Substitutions in a minibinder against a NifU-like protein

The target is a NifU-like protein from Mycoplasmatota.

Target sequence: MNYSNALIRRQIIIDYYQNPKNFIKEPISDPNYKVIKTKSDSCADQFDLYLLIKDDLLVDLKFSGSGCIISQTTFDFLSKYLINKKLDEVKKLLSAYLEFIFKDVKNPLLAEEFDIFSSVHMQSNRIICATINAKALNEYLTKE

Starting binder sequence: NKKRFLRNMDIKLARAVRERGGRLSEADARALFFEMLRGLKRQGIPMPVSEAFSIFRKMVDHIEAQ

Predicted complex (target, then binder):
């Protein structure tokens, strides 16, 4: 029995949606947080990302806004693996995640639990939702 | 508490594996996992579903390897 089992996957996604970890209702106003605004011309999803970076370490990552269950749950799930990582490792994890979502390419950097999203690549609208926040973060970190 | 719940779950899984000749079918494992989730909720033990699944798989793998 594995994470790609449809009933197991559904239960895990529902749990993330109902009990978010890094998705927050109120904006962060602390000036030490970098704010990245995300917006897609392809859907109504709209988020702000809040990054706390100290000594090349992603100390904290939060986000707020509105979007579909896939956009909220994928980034909340992903953020668990990005927090407390060096920025070069964060970029490697983001690249591996985006390749997995677009092409279903497995990567040893990704924990087995990422398999809860293995079916997303089959639906173009889900790909957009699953990548909006990760792409925005990756673009920001690549410019820096 | 959480430790006692997990110990009791381990005993239940060991019995279930033994009664089925040393291995759980996919359907039996799924049913027992959802029973574990209901038990956690009933006893008010906070545990993310992904964590519960990781623990459940480790217990079953260990029992079946014996």
């Amino acid at each position: 029995m594995n994470y790609s089992n449809a009933l197991i996957r559904r239960q895990i996604i529902i749990d993330y949606y109902q009990n978010p970890k890094n998705f927050i209702k109120e904006p962060i106003s602390d000036p030490n947080y970098k704010v990245i605004k995300t917006k897609s011309d392809s859907c109504a999803d709209q988020f702000d990302l809040y990054l706390l970076i100290k000594d090349d370490l992603l100390v904290d990552l939060k986000f707020s806004g509105s979007g579909c269950i896939i956009s909220q749950t994928t980034f909340d799930f992903l953020s668990k693996y990005l927090i407390n990582k060096k920025l070069d490792e964060v970029k490697k994890l983001l690249s591996a995640y985006l390749e997995f979502i677009f092409k279903d390419v497995k990567n040893p950097l990704l924990a087995e639990e990422f398999d809860i999203f293995s079916s997303v690549h089959m639906q173009s609208n889900r790909i957009i939702c699953a990548t909006i926040n990760a792409k925005a973060l990756n673009e920001y970190l690549t410019k820096e | 508490n959480k430790k006692r719940f997990l110990r009791n779950m381990d005993i239940k899984l060991a019995r279930a594996v033994r009664e089925r000749g040393g291995r759980l079918s996919e359907a039996d494992a799924r049913a027992l996992f959802f029973e574990m989730l209901r038990g956690l909720k009933r006893q008010g033990i906070p545990m993310p579903v992904s964590e519960a699944f990781s623990i459940f798989r480790k217990m079953v793998d260990h029992i079946e390897a014996q």

All structures and binding effects here are computed, and would need experiments to confirm them.

The first candidate changes S to N at position 54, in the binder's third helix, and is predicted to bind less avidly than the starting design. S54 only grazes target Y3, and with the larger amide the binder has no reliable placement. So light a contact does not explain the loss. S54 stays.

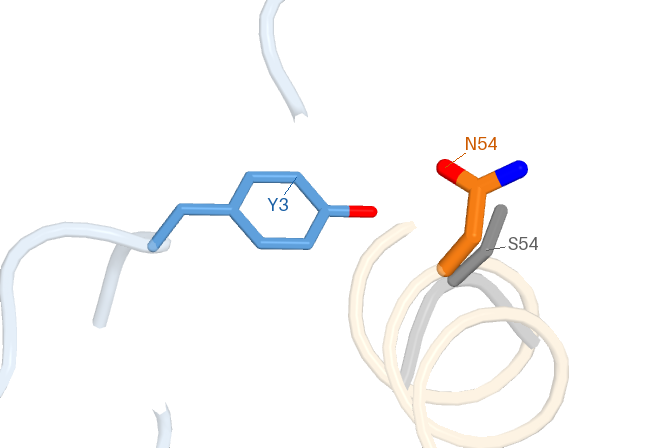
S to N at position 54 beside target Y3, with the old side chain gray, the new one orange and target residues blue, as in all close-ups. Throughout, dashed lines are the polar contacts of just the one model drawn; the text counts only contacts that most of the models share.

A candidate with E to R at position 26 and F to Y at position 34, both in the second helix, is expected to bind far less avidly than the starting design. Binder E26 rests against target M1 and hydrogen bonds to its backbone, while F34 lies against target I8 and Q11. Reversing one's charge and adding a hydroxyl to the other leaves no dependable complex. Either could be responsible, and neither is kept.

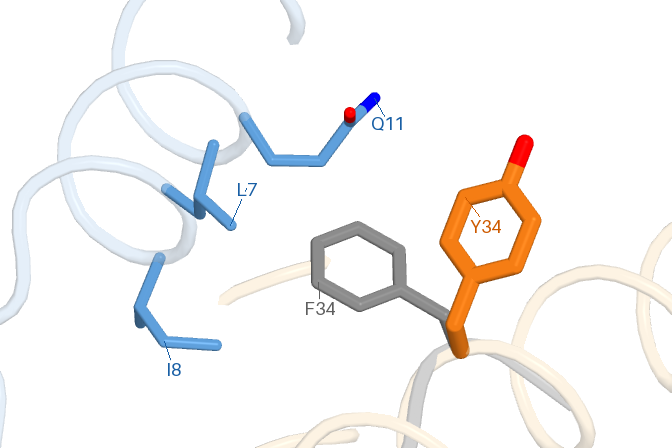
F to Y at position 34, laid onto the earlier design's pose, near target L7, I8 and Q11.

With E to R at position 26 alone, predicted binding falls sharply. Again the binder finds no settled position, so this substitution is damaging even without Y34. Arginine cannot accept a hydrogen bond as glutamate does, and its positive charge may suit the target's amino terminus poorly. E26 stays.

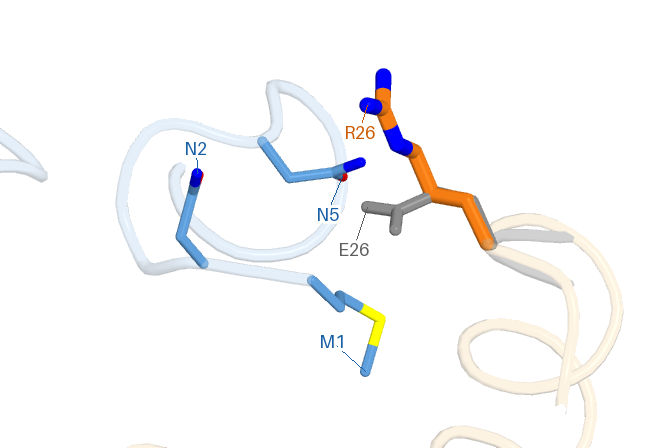
E to R at position 26, laid onto the earlier design's pose, near target M1, N2 and N5.

Predicted affinity after K to R at positions 2 and 3, in the first helix, stands above that of the starting design. Neither position touches the target consistently before or after, and the charge is unchanged, so contacts offer no explanation. Both arginines are carried forward in what is now the best design so far.

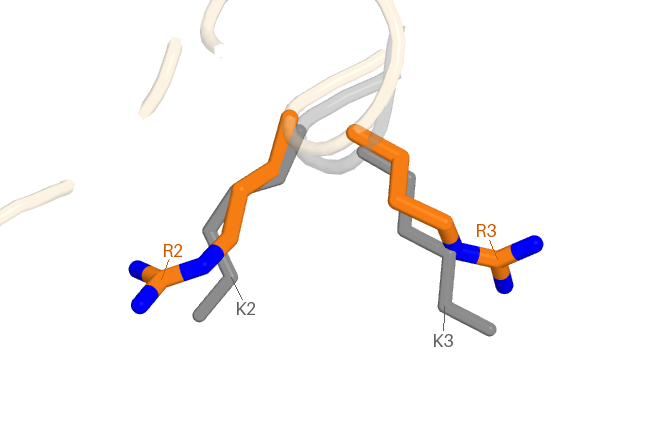
K to R at positions 2 and 3, with no target residue close enough to be drawn.

With A to G at position 29 in the second helix and S to K at position 54, the binder is modelled to bind far less avidly than the best design so far. A29 sits against target M1, which glycine hardly reaches. K54 gains packing and a salt bridge with target E113, but binder S50 loses its hydrogen bond to that glutamate and its contact with target I12. These losses, and perhaps glycine's tendency to loosen a helix, seem to outweigh the new ion pair. The candidate is dropped.

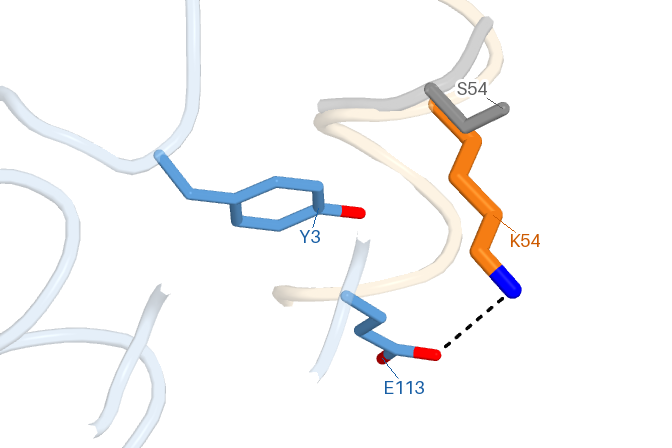
S to K at position 54, with target Y3 and E113.

The candidate with F to M at position 33 in the second helix and R to K at position 57 in the third is expected to bind much more weakly than the best design so far. F33 presses on target I8, and R57 forms a salt bridge with target E112. After the change, no binding arrangement is credible. Methionine lacks the rigid ring and lysine has less reach, so either substitution may matter. Neither is kept.

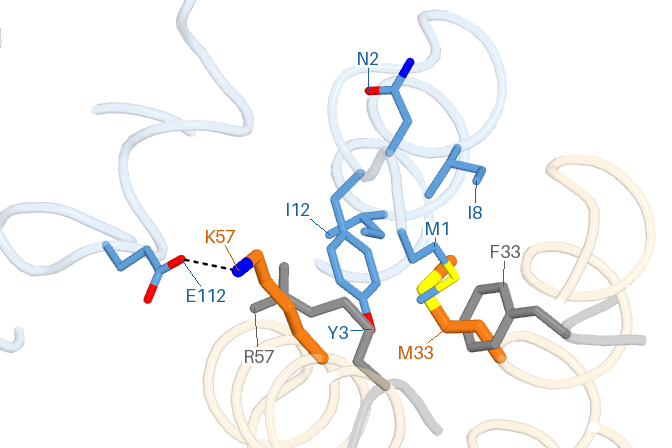
R to K at position 57 and F to M at position 33, with target M1, N2, Y3, I8, I12 and E112.

With A to G at position 29 and F to L at position 53 in the third helix, computed binding drops steeply. Binder A29 touches target M1, and the F53 ring nestles among target M1, N2, Y3 and I8. The smaller pair gives no trustworthy placement, plausibly because too little surface remains to hold the target's amino-terminal segment. Both original residues stay.

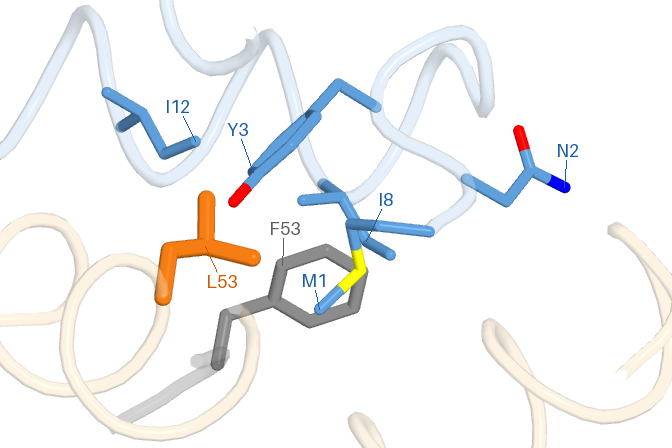
F to L at position 53, with target M1, N2, Y3, I8 and I12.

Expected affinity after E to L at position 26 stands far below that of the best design so far. In that design E26 leans on target M1, which might seem a good neighbour for leucine, yet the candidate has no well-defined docking. Since arginine also fares badly here, the carboxylate itself probably matters. E26 is retained.

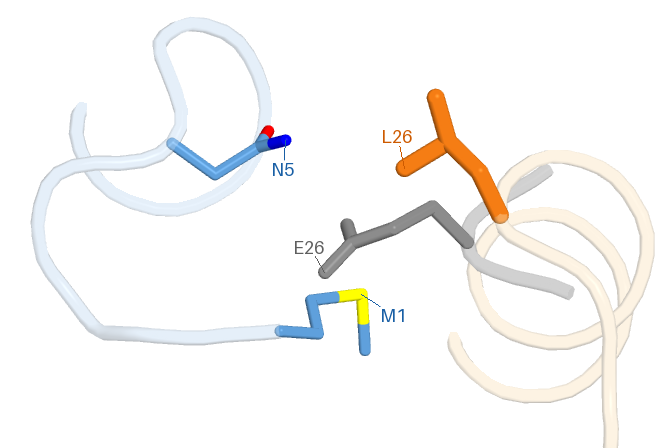
E to L at position 26, laid onto the earlier design's pose, near target M1 and N5.

With V to A at position 49 and S to A at position 50, in the third helix, the binder is predicted to hold the target far more weakly. V49 fits against target Q11, I12 and D15, with a backbone hydrogen bond to D15. S50 touches target I12 and hydrogen bonds to E113. Two alanines remove both branched bulk and a hydroxyl, which may be why the complex becomes uncertain. The pair is discarded.

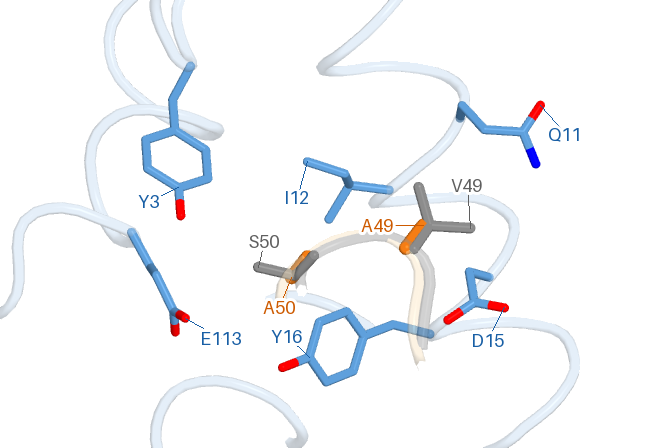
V to A at position 49 and S to A at position 50, with target Y3, Q11, I12, D15, Y16 and E113.

The candidate with S to I at position 50 and S to K at position 54 is predicted to bind more avidly than the best design so far. I50 gives up serine's hydrogen bond but spreads across target I12, Y16, F77 and E113, a largely hydrophobic patch. K54 forms a salt bridge with E113, and binder R57 gains a hydrogen bond to the backbone of target M1. Isoleucine may fill the patch while lysine takes over as the glutamate's polar partner. K54 also appeared alongside G29 in a candidate predicted to be weaker, so context seems to matter, and neither substitution earns the credit alone. Both are carried forward.

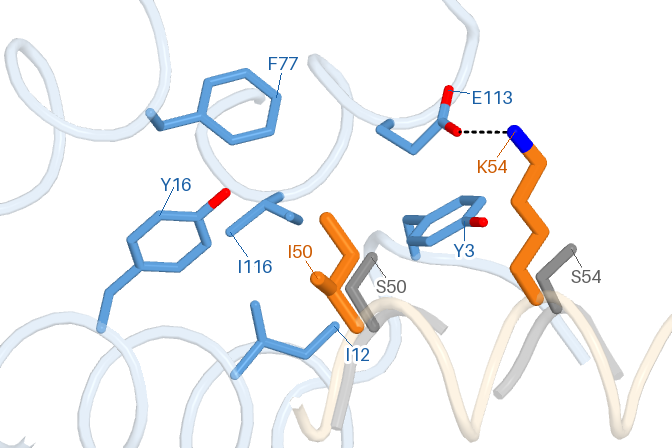
S to I at position 50 and S to K at position 54, with target Y3, I12, Y16, F77, E113 and I116.

With R to V at position 30, in the second helix, predicted binding goes up. Both side chains lie against target M1 and L7, but compact, uncharged valine presumably suits these nonpolar neighbours better. Elsewhere, binder I50 picks up target Y3 and K54 settles against target E113, while F34 loses target I8. V30 joins the best design so far.

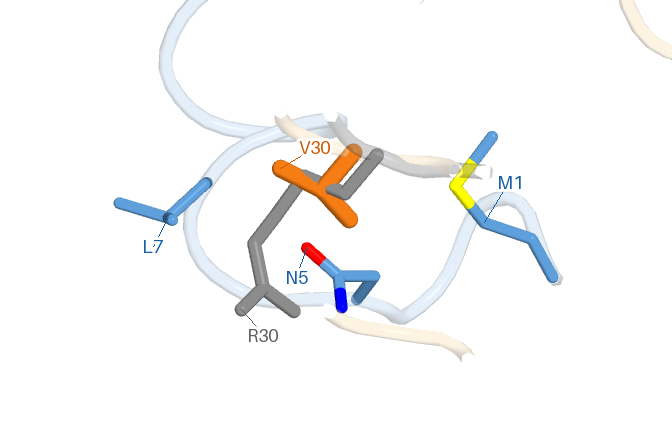
R to V at position 30, with target M1, N5 and L7.

Computed affinity after N to D at position 8 in the first helix and F to M at position 34 stands about level with that of the best design so far. Binder position 8 has no lasting target contact either way. M34 covers target L7 and Q11 as F34 does, and binder L37 comes to rest against Q11. A flexible hydrophobic side chain apparently can replace this ring. With no clear gain, the pair is not adopted.

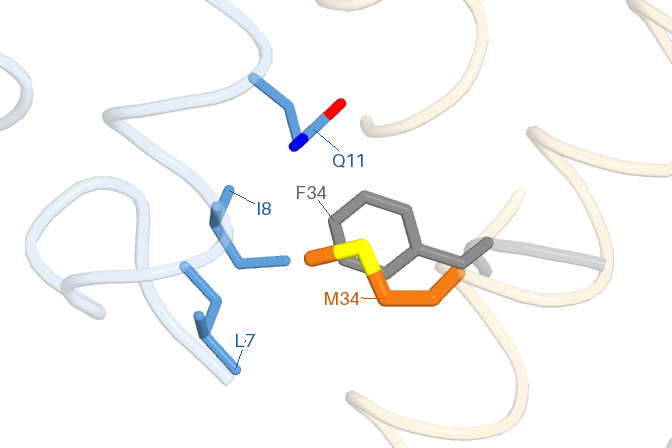
F to M at position 34, with target L7, I8 and Q11.

With V to A at position 30 and I to V at position 50, the binder is modelled to bind far less avidly than the best design so far. A30 leaves target M1 and L7 and only brushes N5. V50 keeps target I12 and touches Y16, but loses Y3 and E113. Binder E26 also loses the hydrogen bond it has been making to target N5. New contacts from binder F34 to target I8 and R57 to M1 evidently do not make up for the shorter side chains. V30 and I50 stay.

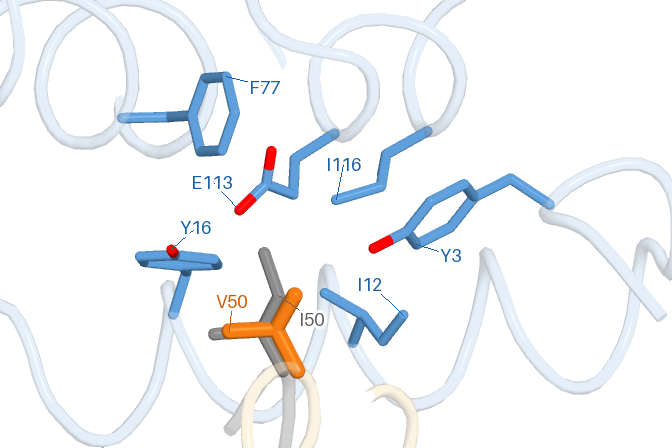
I to V at position 50, with target Y3, I12, Y16, F77, E113 and I116.

The candidate with L to V at position 37 in the second helix and F to L at position 53 is expected to bind much less avidly than the best design so far. V37 gives up a faint touch on target Q11. L53 keeps only target Y3, losing M1, N2 and I8. Binder E26 and F33 gain contact with M1, and F34 with I8, but V30 slips off target L7. The missing ring is the likelier cause, though it is not tested alone. Neither substitution is kept.

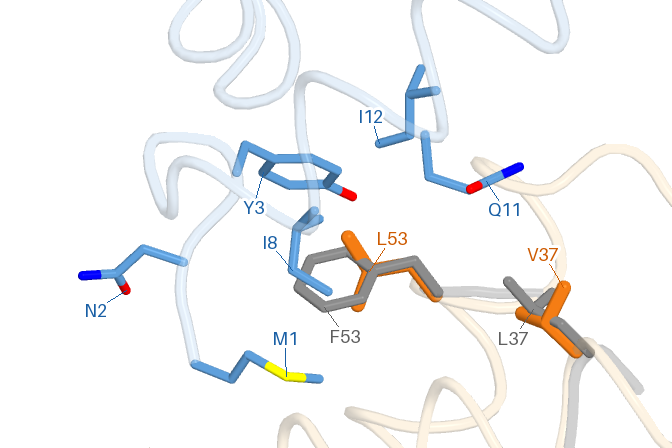
F to L at position 53 and L to V at position 37, with target M1, N2, Y3, I8, Q11 and I12.

With V to E at position 30 and L to V at position 37, predicted binding goes down. E30 keeps target M1 and adds a hydrogen bond to N5, but loses L7, and V37 again falls short of target Q11. Binder E26 gains contact with target M1, and F34 with I8. As with arginine, a charge at position 30 may fit less well than valine, although V37 could share the blame. The candidate is set aside.

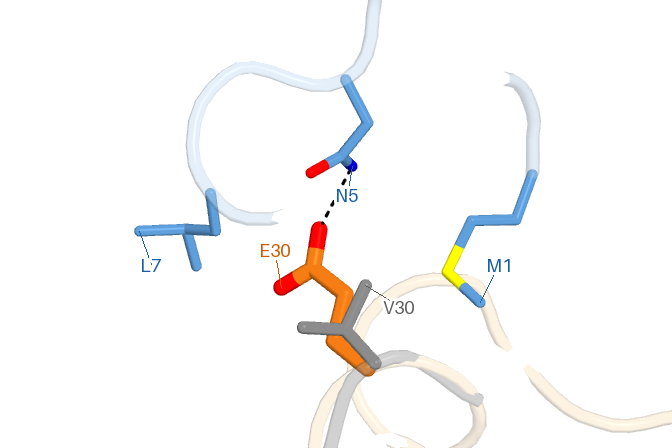
V to E at position 30, with target M1, N5 and L7.

Expected affinity after V to E at position 49 and I to A at position 50 stands far below that of the best design so far. V49 normally meets target Q11, I12 and D15, and I50 meets Y3, I12 and E113. The candidate has no convincing bound arrangement. Glutamate would bring negative charge close to D15, while alanine would leave the hydrophobic patch underfilled. Neither is carried forward.

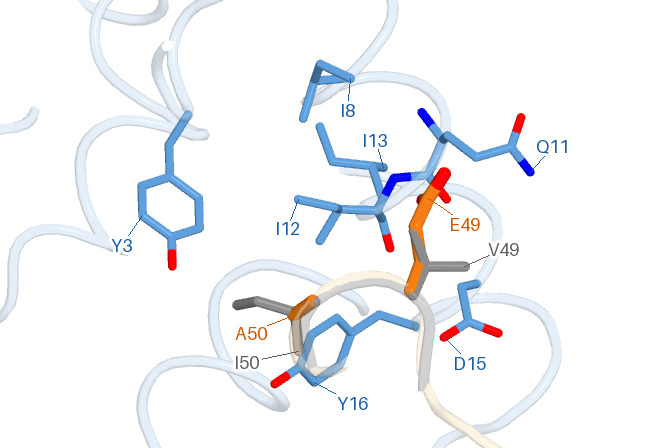
V to E at position 49 and I to A at position 50, laid onto the earlier design's pose, with target Y3, I8, Q11, I12, I13, D15 and Y16.

With I to R at position 50 and K to D at position 54, the binder is predicted to bind far less avidly than the best design so far. I50 supplies packing around target I12, and K54 pairs with target E113 despite the like charge of target K80 nearby. With the substitutions, the binder cannot be placed with any certainty. Arginine would put a charge in the nonpolar patch, and aspartate would face E113 with the same charge. Both are rejected.

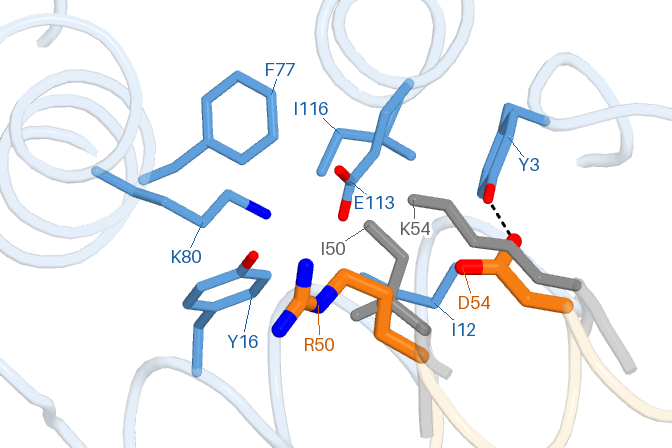
I to R at position 50 and K to D at position 54, with target Y3, I12, Y16, F77, K80, E113 and I116.

The best design overall carries K to R at positions 2 and 3, R to V at position 30, S to I at position 50 and S to K at position 54. Its interface is modelled with confidence, and it is predicted to bind far better than the starting design.

Final binder sequence: NRRRFLRNMDIKLARAVRERGGRLSEADAVALFFEMLRGLKRQGIPMPVIEAFKIFRKMVDHIEAQ

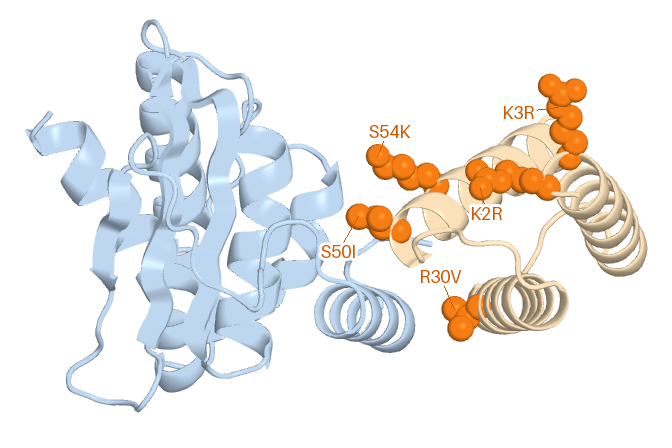
The whole final complex, with the target pale blue, the binder pale orange and the side chains that differ from the start as orange spheres.

The predictions favor a binder whose second and third helices cover target M1, Y3, L7, I8 and I12 with hydrophobic side chains. That means an aromatic ring at binder position 53, valine at 30 and 49, and isoleucine at 50, supported by A29, F33 and F56. Position 34 appears to accept either phenylalanine or methionine. Around this core, they favor glutamate at 26, hydrogen bonding to target N5, and positive side chains at 54 and 57, pairing with target E113 and E112. Arginines at 2 and 3 are also favored, for no reason the contacts reveal.

The predictions argue against replacing E26 with arginine or leucine, and against asparagine at 54. Mostly from paired substitutions, they also disfavor shrinking the side chains at 29, 30, 49, 50 or 53, putting charge at 30, 49 or 50, and placing an acid at 54 opposite target E113.